The target is an ACT domain-containing protein from an unclassified Hydrogenophaga, possibly just one domain of it: MPAEHHLPTLLKQMAPSVHPEVFVFCCFSNGRLPEALSPVGSFHEPEGLTAIVPLRQAQALGLAFQFESRMVTLTIHSALDAVGFLARISAALASQGIACNVVSAFHHDHLFVPRDRLDDALRALDELSRSG

The site spans strands, loops and helices, and includes the stretch from S17 to V22, nearby T73 and T75, and a charge-rich segment from R115 to R123.

The starting binder is an antibody Fv: VH: EVQLVESGGGLVQPGGSLRLSCAASGFNINVNAIHWVRQAPGKGLEWVGWIYPEVGSTDYADSVKGRFTISADTSKNTAYLQMNSLRAEDTAVYYCARVEYVFDYWGQGTLVTVSS VL: DIQMTQSPSSLSASVGDRVTITCRASQDIKYELAWYQQKPGKAPKLLIYSASRLQSGVPSRFSGSGSGTDFTLTISSLQPEDFATYYCQQSYDPPGTFGQGTKVEIK

Computed backbone of the complex, before any changes:
């Protein structure tokens, strides 16, 4: 799919999709990911390896974690160099007091919002998509 | 606009197998979670499992784990429930549903009867 | 798992009556509660989500309230088409769990 750059199109056609799992953020100071984990994303930091994993996997391994969240994938293919898309999304969620952690991956932007704010986040995105 | 249509239900003997289909229209299943929910005659709703096709992930209720498999063919916009080693307690109407965090669209259901 | 308990399991009512159905969660689910209507031979239909928000196309005689562990569905003036079974469902711990249902029958 060709990546979209046009901000009005990105907003109108973002088409959010929600992953069924609850996700959490873990950090592994030795930089190694346990074999039992299936992360949807990871990031090497000086403090260790950050991994975003299903809550049930973190619980099964007894891991410390933060930010119980739902992953909302914006299914439009957004260009990595597109301007303004995440700024508008972040502002809309912030105006409703909703925390948001974003992974801007190769094909899609993935939003992580608090698990008890998912419906509010989806409504804010829907209003943004309609009002452009 | 959004529509889900189940098919493939029928009568099967205990120990038998059956494959159900869930044909979707009005949305793209590869970027949406599709769930299977069943309802035994005169009973309530029981979640069976889900698939999220883009990531290829699935999960199942303990009562069906190891016997049921959910898959998808995104080119046909269709999800499948393969049911093996069927038991009498699997007798139910099987629904597929699109789920974000609530079940907002349901198919009409297809009846599976497991009987000798 | 979070267990959802509905009360009553059944009730009889006349057209025009005010009907109240309750749902209790085994732990705090915030406002993450949905209500569904199911008629015989039909799939469930979403009525209320997030405890109190009406799904598009649902008549305003339906309302939901509550948070935490105790939730209520109210039908302010029962209509003939409202005779059905009603289910609550928590959406806090995916994939969610359903109450056992409340059957609303004509008197």
């Amino acid at each position: 799919m060709p990546a979209e750059h046009h901000l009005p199109t990105l907003l109108k056609q973002m088409a959010p999709s929600v992953h069924p799992e609850v996700f959490v953020f873990c950090c592994f100071s030795n930089g190694r990911l346990p074999e039992a984990l299936s992360p949807v994303g990871s990031f090497h930091e000086p403090e260790g390896l950050t991994a975003i994993v299903p809550l049930r996997q973190a619980q099964a391994l007894g891991l410390a974690f933060q930010f119980e969240s739902r992953m909302v994938t914006l299914t439009i293919h957004s260009a990595l160099d597109a301007v303004g898309f995440l700024a508008r999304i972040s502002a809309a969620l912030a105006s409703q007091g909703i925390a948001c952690n974003v992974v801007s991956a190769f094909h899609h932007d993935h939003l992580f919002v608090p698990r008890d704010r998912l419906d509010d986040a989806l409504r804010a995105l829907d209003e943004l998509s309609r009002s452009g | 606009e959004v529509q889900l249509v189940e098919s493939g239900g029928g009568l099967v003997q205990p120990g038998g197998s059956l494959r159900l289909s869930c044909a979707a229209s009005g949305f793209n299943i590869n970027v949406n979670a599709i769930h299977w929910v069943r309802q035994a005659p005169g009973k309530g709703l029981e979640w069976v499992g889900w698939i999220y096709p883009e990531v290829g992930s699935t999960d199942y209720a303990d009562s069906v784990k190891g016997r049921f498999t959910i898959s998808a063919d995104t080119s046909k916009n269709t999800a499948y429930l393969q049911m093996n080693s069927l038991r009498a307690e699997d007798t139910a109407v099987y629904y597929c549903a699109r789920v974000e965090y609530v079940f907002d669209y349901w198919g009409q259901g297809t009846l599976v009867t497991v009987s000798s | 798992d979070i267990q959802m308990t509905q009360s009553p399991s059944s009730l009889s009512a006349s057209v025009g009556d005010r009907v109240t159905i309750t749902c209790r969660a085994s732990q705090d689910i915030k406002y993450e509660l949905a209500w569904y209507q199911q008629k015989p031979g039909k799939a469930p239909k979403l009525l209320i989500y997030s405890a109190s928000r009406l799904q598009s196309g649902v008549p305003s005689r339906f309302s939901g309230s509550g948070s935490g562990t105790d939730f209520t569905l109210t039908i302010s003036s029962l209509q003939p088409e409202d005779f059905a079974t009603y289910y609550c469902q928590q959406s806090y711990d995916p994939p969610g769990t359903f109450g056992q249902g409340t059957k609303v029958e004509i008197k």

Binder residues are marked HC (heavy chain) or LC (light chain), and unmarked residues belong to the target. Numbering runs sequentially along each chain. All structures and binding effects here are computed, and none has been tested experimentally. Each variant is built on the template, the best design so far.

The first variant carries HC S57D in CDR-H2. The starting antibody cannot be placed reliably on the target, so the serine's contacts are unknown. The substitution is predicted to enhance affinity. The aspartate hydrogen-bonds to H19, plausibly giving the loop an anchor, and this variant becomes the template.

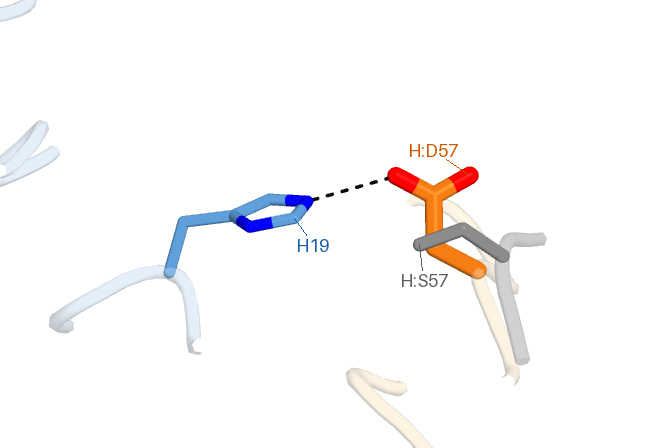
HC S57D is shown with H19, with the old side chain gray, the new one orange and target residues blue. Only one of the repeated predictions is pictured each time, with dashes for its possible hydrogen bonds; only those that persist from model to model count as bonds in the text.

HC E54L, in the same loop, replaces a glutamate that only grazes T73, T75 and H108. With leucine installed, the antibody is expected to be a far superior binder. The leucine rests against T73, and HC D59 no longer sits close to the like-charged E21. Threonine's methyl group probably suits a nonpolar neighbor better than a carboxylate, which is costly to strip of water. The mutation is carried forward.

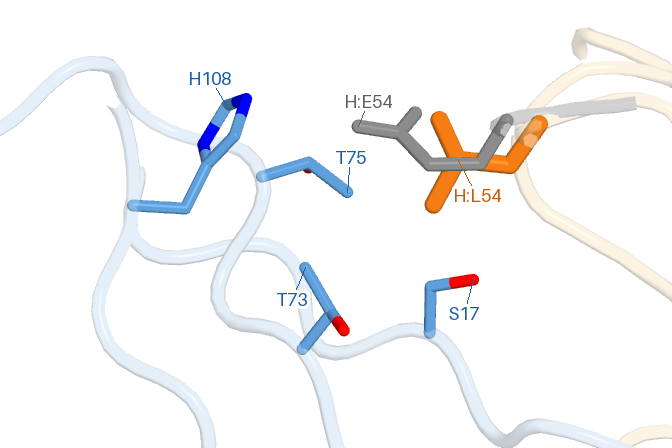
HC E54L is shown with S17, T73, T75 and H108.

The next variant pairs HC D59L in CDR-H2 with LC Y92R in CDR-L3. The aspartate has no stable contact, while the tyrosine lies against R115 and hydrogen-bonds to it through its own backbone. If both are introduced, the predicted verdict is impairment. HC L59 meets R56, and LC R92 keeps the R115 contacts and adds a salt bridge to D116. However, LC K30 loses D116 and LC Y31 loses its hydrogen bond to D120. Repulsion between the new arginine and R115 may contribute, though neither mutation is isolated. The template stays.

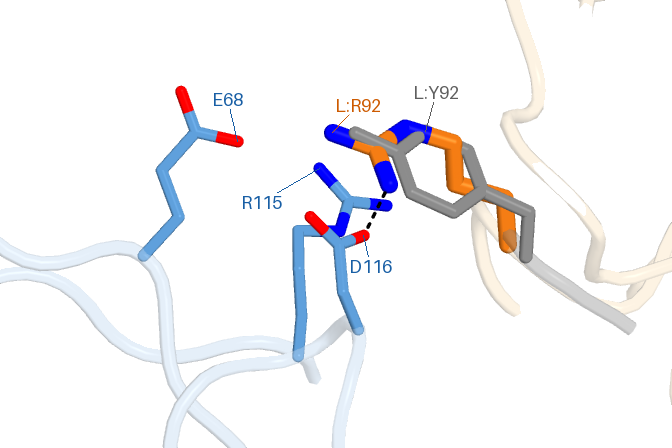
LC Y92R is shown with E68, R115 and D116.

HC V31N in CDR-H1 comes with HC V99Q in CDR-H3. The first valine bonds to S17 through its backbone, and the second has no lasting partner. Modeling estimates that the pair boosts binding. HC N31 keeps the S17 bond and HC Q99 brushes P20 and R70, while HC E100 loses L122 and LC Y31 loses its bonds to D116 and D120. These contacts do not explain the gain, and both mutations enter the template with the credit unassigned.

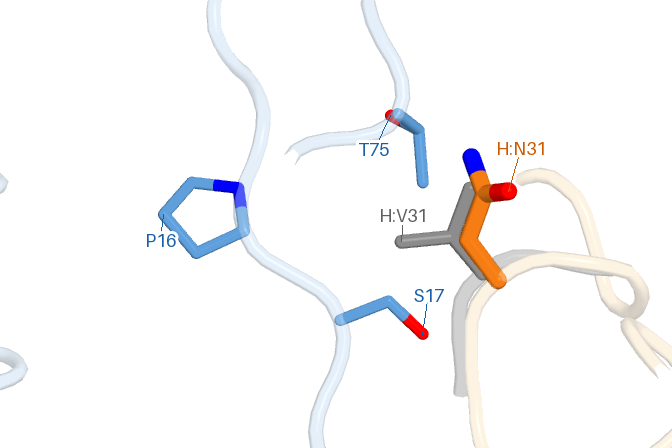
HC V31N is shown with P16, S17 and T75.

HC E100R in CDR-H3 is combined with LC K30R in CDR-L1. The glutamate just reaches V18, and the lysine leans on D116. The double substitution is predicted to reduce affinity. HC R100 contacts L122, and LC R30 forms a salt bridge with E68 but lies near the positive R115. The heavy chain gains contacts from S17 to P20, whereas the light chain loses others with R115, D119 and R123, which may be the larger effect. Neither mutation is kept.

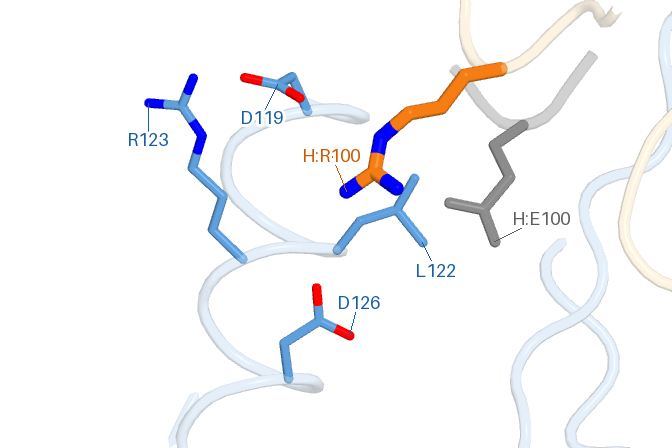
HC E100R is shown with D119, L122, R123 and D126.

HC Q99L replaces the glutamine that lightly touches P20 and R70. With it installed, the antibody is expected to be a far inferior binder. The leucine finds no steady partner, although HC N31 now meets T75. Since valine also made no stable contact here, the position may prefer a polar side chain, but the contacts hardly account for so large a drop. Glutamine stays.

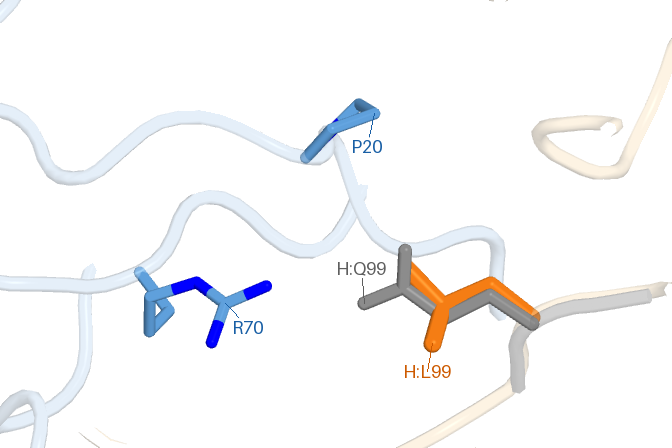
HC Q99L is shown with P20 and R70.

Another variant joins HC N31D to LC D93K in CDR-L3. The asparagine's backbone bonds to S17, and the aspartate forms a salt bridge with R115. If both are introduced, the computed verdict is impaired binding. HC D31 keeps its bond and adds T75, but LC K93 scarcely reaches R115 and LC P94 loses P20. Reversing the charge beside an arginine is a plausible cause, though not an isolated one. The template is unchanged.

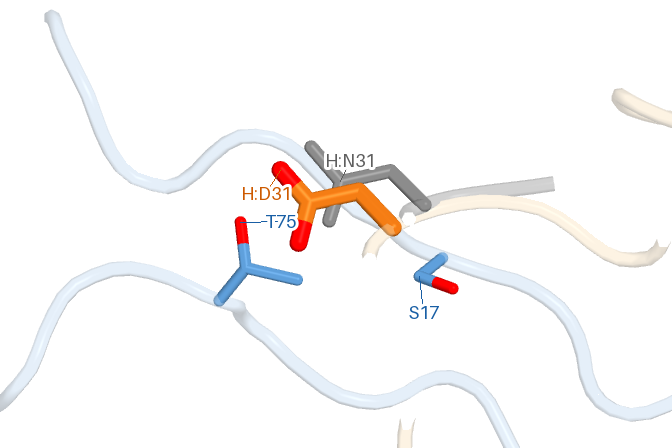
HC N31D is shown with S17 and T75.

HC L54E returns the leucine resting on T73 to its original glutamate. The model estimates that this diminishes binding. Once again the glutamate merely skims T73, T75 and H108, supporting the inference that this patch prefers nonpolar contact to an unpaired charge. Leucine is retained.

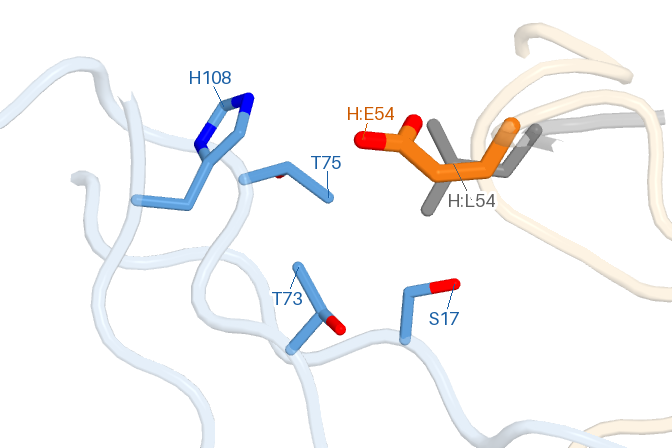
HC L54E is shown with S17, T73, T75 and H108.

HC N31S is tried with HC Y101E in CDR-H3. The asparagine holds the backbone bond to S17, and the tyrosine lies against L118 and D119. These substitutions are predicted to lower affinity. Both new residues keep those contacts, and LC R53 gains a salt bridge with D120. HC E101, however, puts a negative charge beside D119, a likely but unproven source of the loss. The pair is set aside.

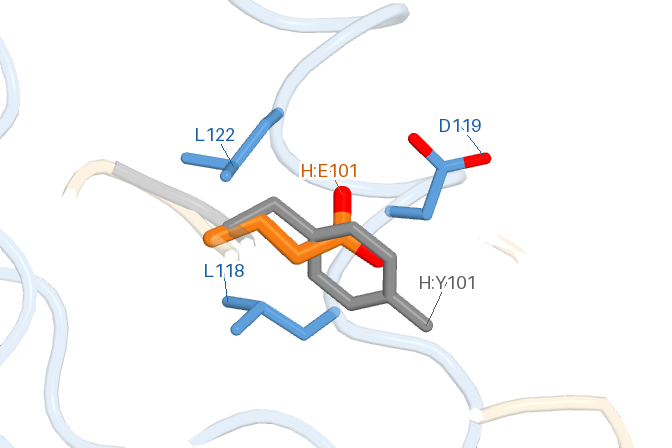
HC Y101E is shown with L118, D119 and L122.

HC N31Y changes the same S17-bonded residue, alongside HC V55I at a CDR-H2 valine that grazes H19. With both installed, the antibody is expected to be a roughly equivalent binder. The tyrosine keeps the bond and adds T75, while the isoleucine only brushes H19, V40 and M71. A backbone bond needs no particular side chain, which may explain why it survives each replacement at HC position 31. The template stays.

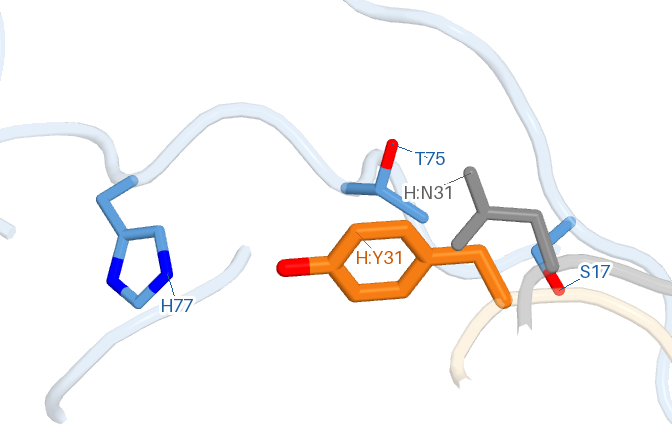
HC N31Y is shown with S17, T75 and H77.

HC Y101I, at the tyrosine against L118 and D119, is paired with LC S91Y, at a CDR-L3 serine just within reach of R70. If they are introduced, the predicted verdict is impairment. The isoleucine retains both partners, but LC Y91 finds none. Light-chain contacts shift, with LC E32 gaining R115 and LC Y49 bonding to D119, while LC K30, LC S50 and LC R53 lose D116, D119 and R123, respectively. The cause cannot be assigned, and neither mutation is adopted.

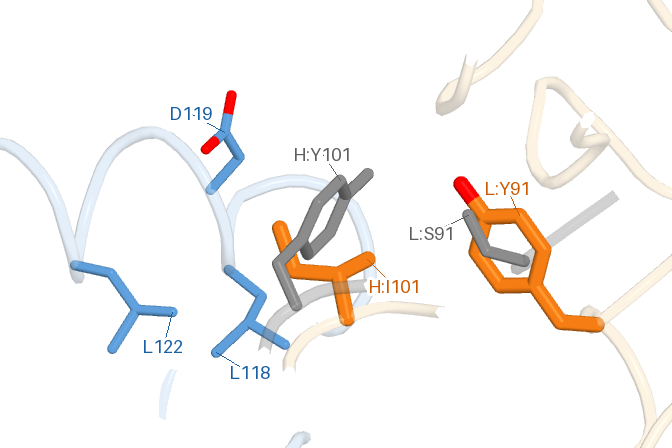
The HC Y101I and LC S91Y variant is shown with L118, D119 and L122.

HC Y52R replaces a CDR-H2 tyrosine that hydrogen-bonds to S17 and lies across V18, H19 and P20. Modeling estimates that it weakens binding. The arginine bonds to H19 and touches P20 but gives up S17 and V18, and HC L54 loses T73. A rigid ring tipped with a hydroxyl probably fits this stretch better than a flexible cation. Tyrosine remains.

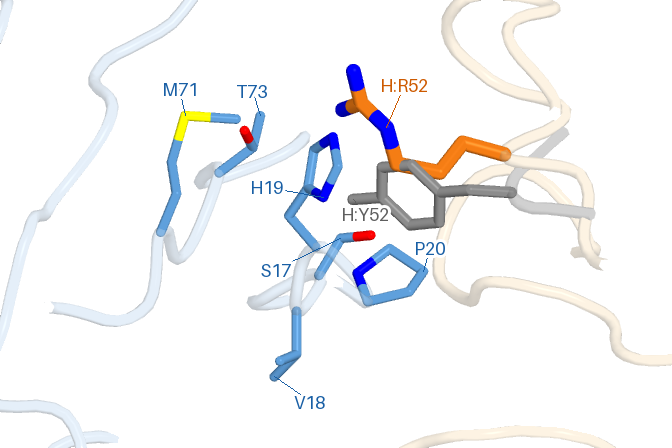
HC Y52R is shown with S17, V18, H19, P20, M71 and T73.

LC D93S changes the aspartate that pairs with R115. The substitution is predicted to be about neutral for affinity. The serine only grazes Q59, and heavy-chain contacts rearrange, with new bonds along S17 to P20 and losses that include HC D57 to H19. The salt bridge thus seems dispensable, or its loss is offset. The template is kept.

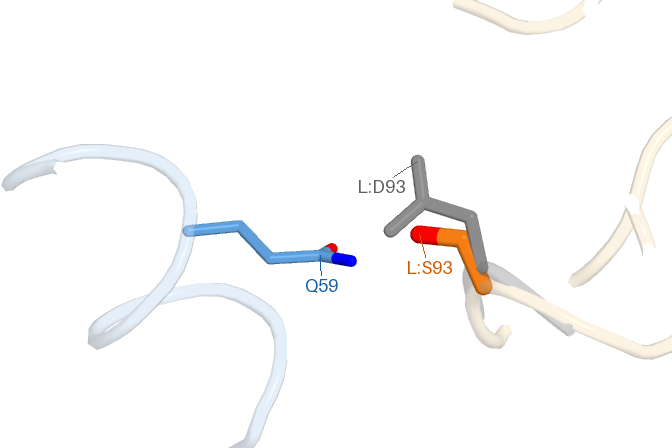
LC D93S is shown with Q59, with the old binder laid onto the new pose.

LC E32Y alters a CDR-L1 glutamate in faint contact with R115, D116 and R117. With tyrosine installed, the antibody is expected to be an inferior binder. Yet the tyrosine hydrogen-bonds to the target backbone from R115 to L118 and rests on D116, so the contacts do not explain the result. Losing a negative charge near arginines is one possibility. Glutamate stays.

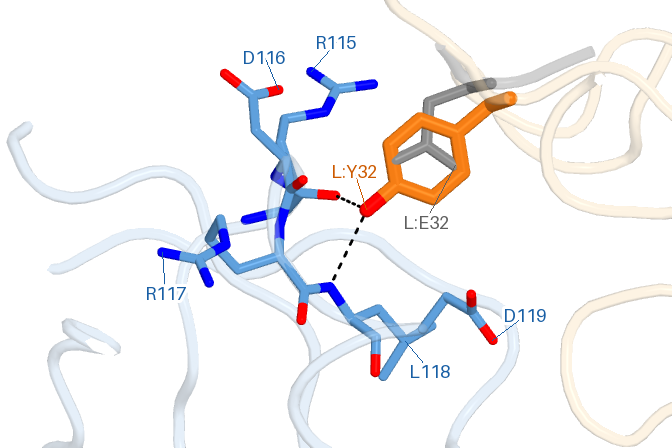
LC E32Y is shown with R115, D116, R117, L118 and D119.

HC E100R is now made alone, at the glutamate that just reaches V18. If it is introduced, the computed verdict is essentially no change. The arginine forms a salt bridge with D126, perhaps too exposed to water to matter. This suggests that the earlier paired loss came from LC K30R or from the combination. The template stands.

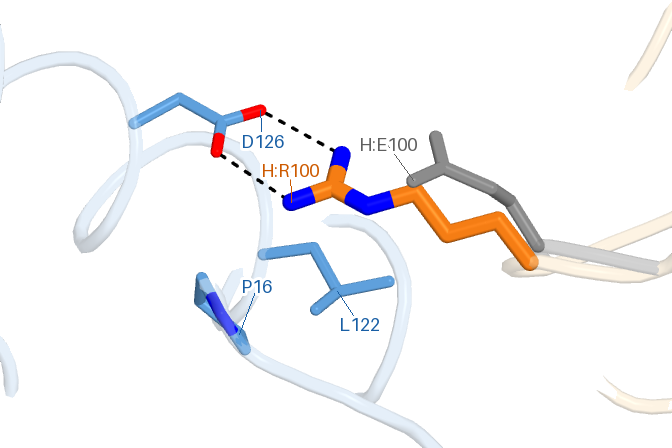
HC E100R is shown with P16, L122 and D126.

HC Y101I is also made alone, replacing the ring against L118 and D119. The model estimates that it diminishes binding. The isoleucine touches D119 and L122, and the light chain again trades contacts, losing those of LC K30 with D116, LC S50 with D119 and LC D93 with R115. Every variant lacking this tyrosine fares worse, so its ring may help seat the antibody on this segment. The mutation is dropped.

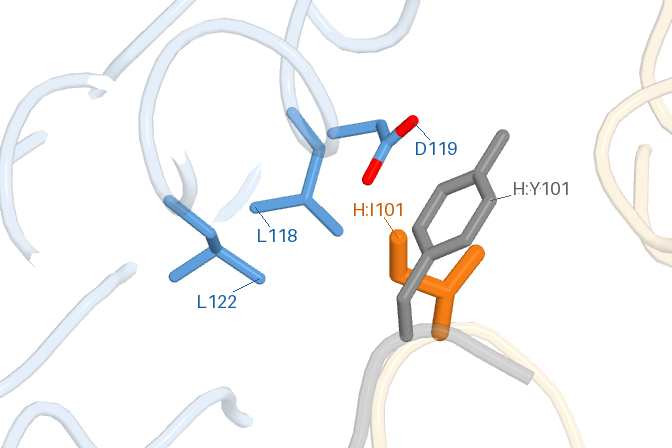
HC Y101I is shown with L118, D119 and L122.

The best design overall carries HC V31N, HC E54L, HC S57D and HC V99Q. It has a confidently modeled interface and is predicted to bind far better than the start: VH: EVQLVESGGGLVQPGGSLRLSCAASGFNINNNAIHWVRQAPGKGLEWVGWIYPLVGDTDYADSVKGRFTISADTSKNTAYLQMNSLRAEDTAVYYCARQEYVFDYWGQGTLVTVSS VL: DIQMTQSPSSLSASVGDRVTITCRASQDIKYELAWYQQKPGKAPKLLIYSASRLQSGVPSRFSGSGSGTDFTLTISSLQPEDFATYYCQQSYDPPGTFGQGTKVEIK

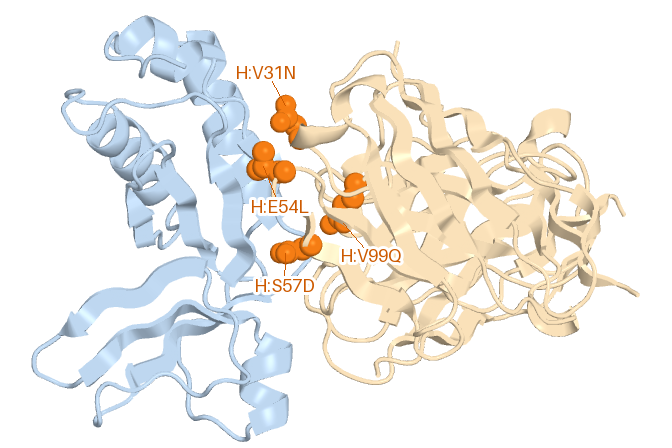
The final complex is shown with the target pale blue, the binder pale orange and side chains that differ from the start as orange spheres.

The predictions favor a binder that holds both parts of this site. Around S17 to V22, they favor an aromatic HC Y52 and a hydrogen-bonding HC D57 facing H19, with HC A33, HC W50 and LC P94 surrounding P20. Nonpolar leucine is preferred over glutamate at HC position 54 beside T73, and polar glutamine strongly over leucine at HC position 99. Along R115 to R123, they favor the ring of HC Y101, with LC Y49, LC S50 and LC R53 engaging D119, LC K30 on D116 and LC Y92 on R115.

HC position 31 appears to work mainly through its backbone, while HC position 100 tolerates arginine and LC position 93 tolerates serine. The predictions discourage replacing HC Y52 or HC Y101, or putting tyrosine in place of LC E32. Paired mutations also suggest avoiding added positive charge near R115 and negative charge near D119. An extra hydrogen bond or salt bridge is not enough by itself to improve predicted binding.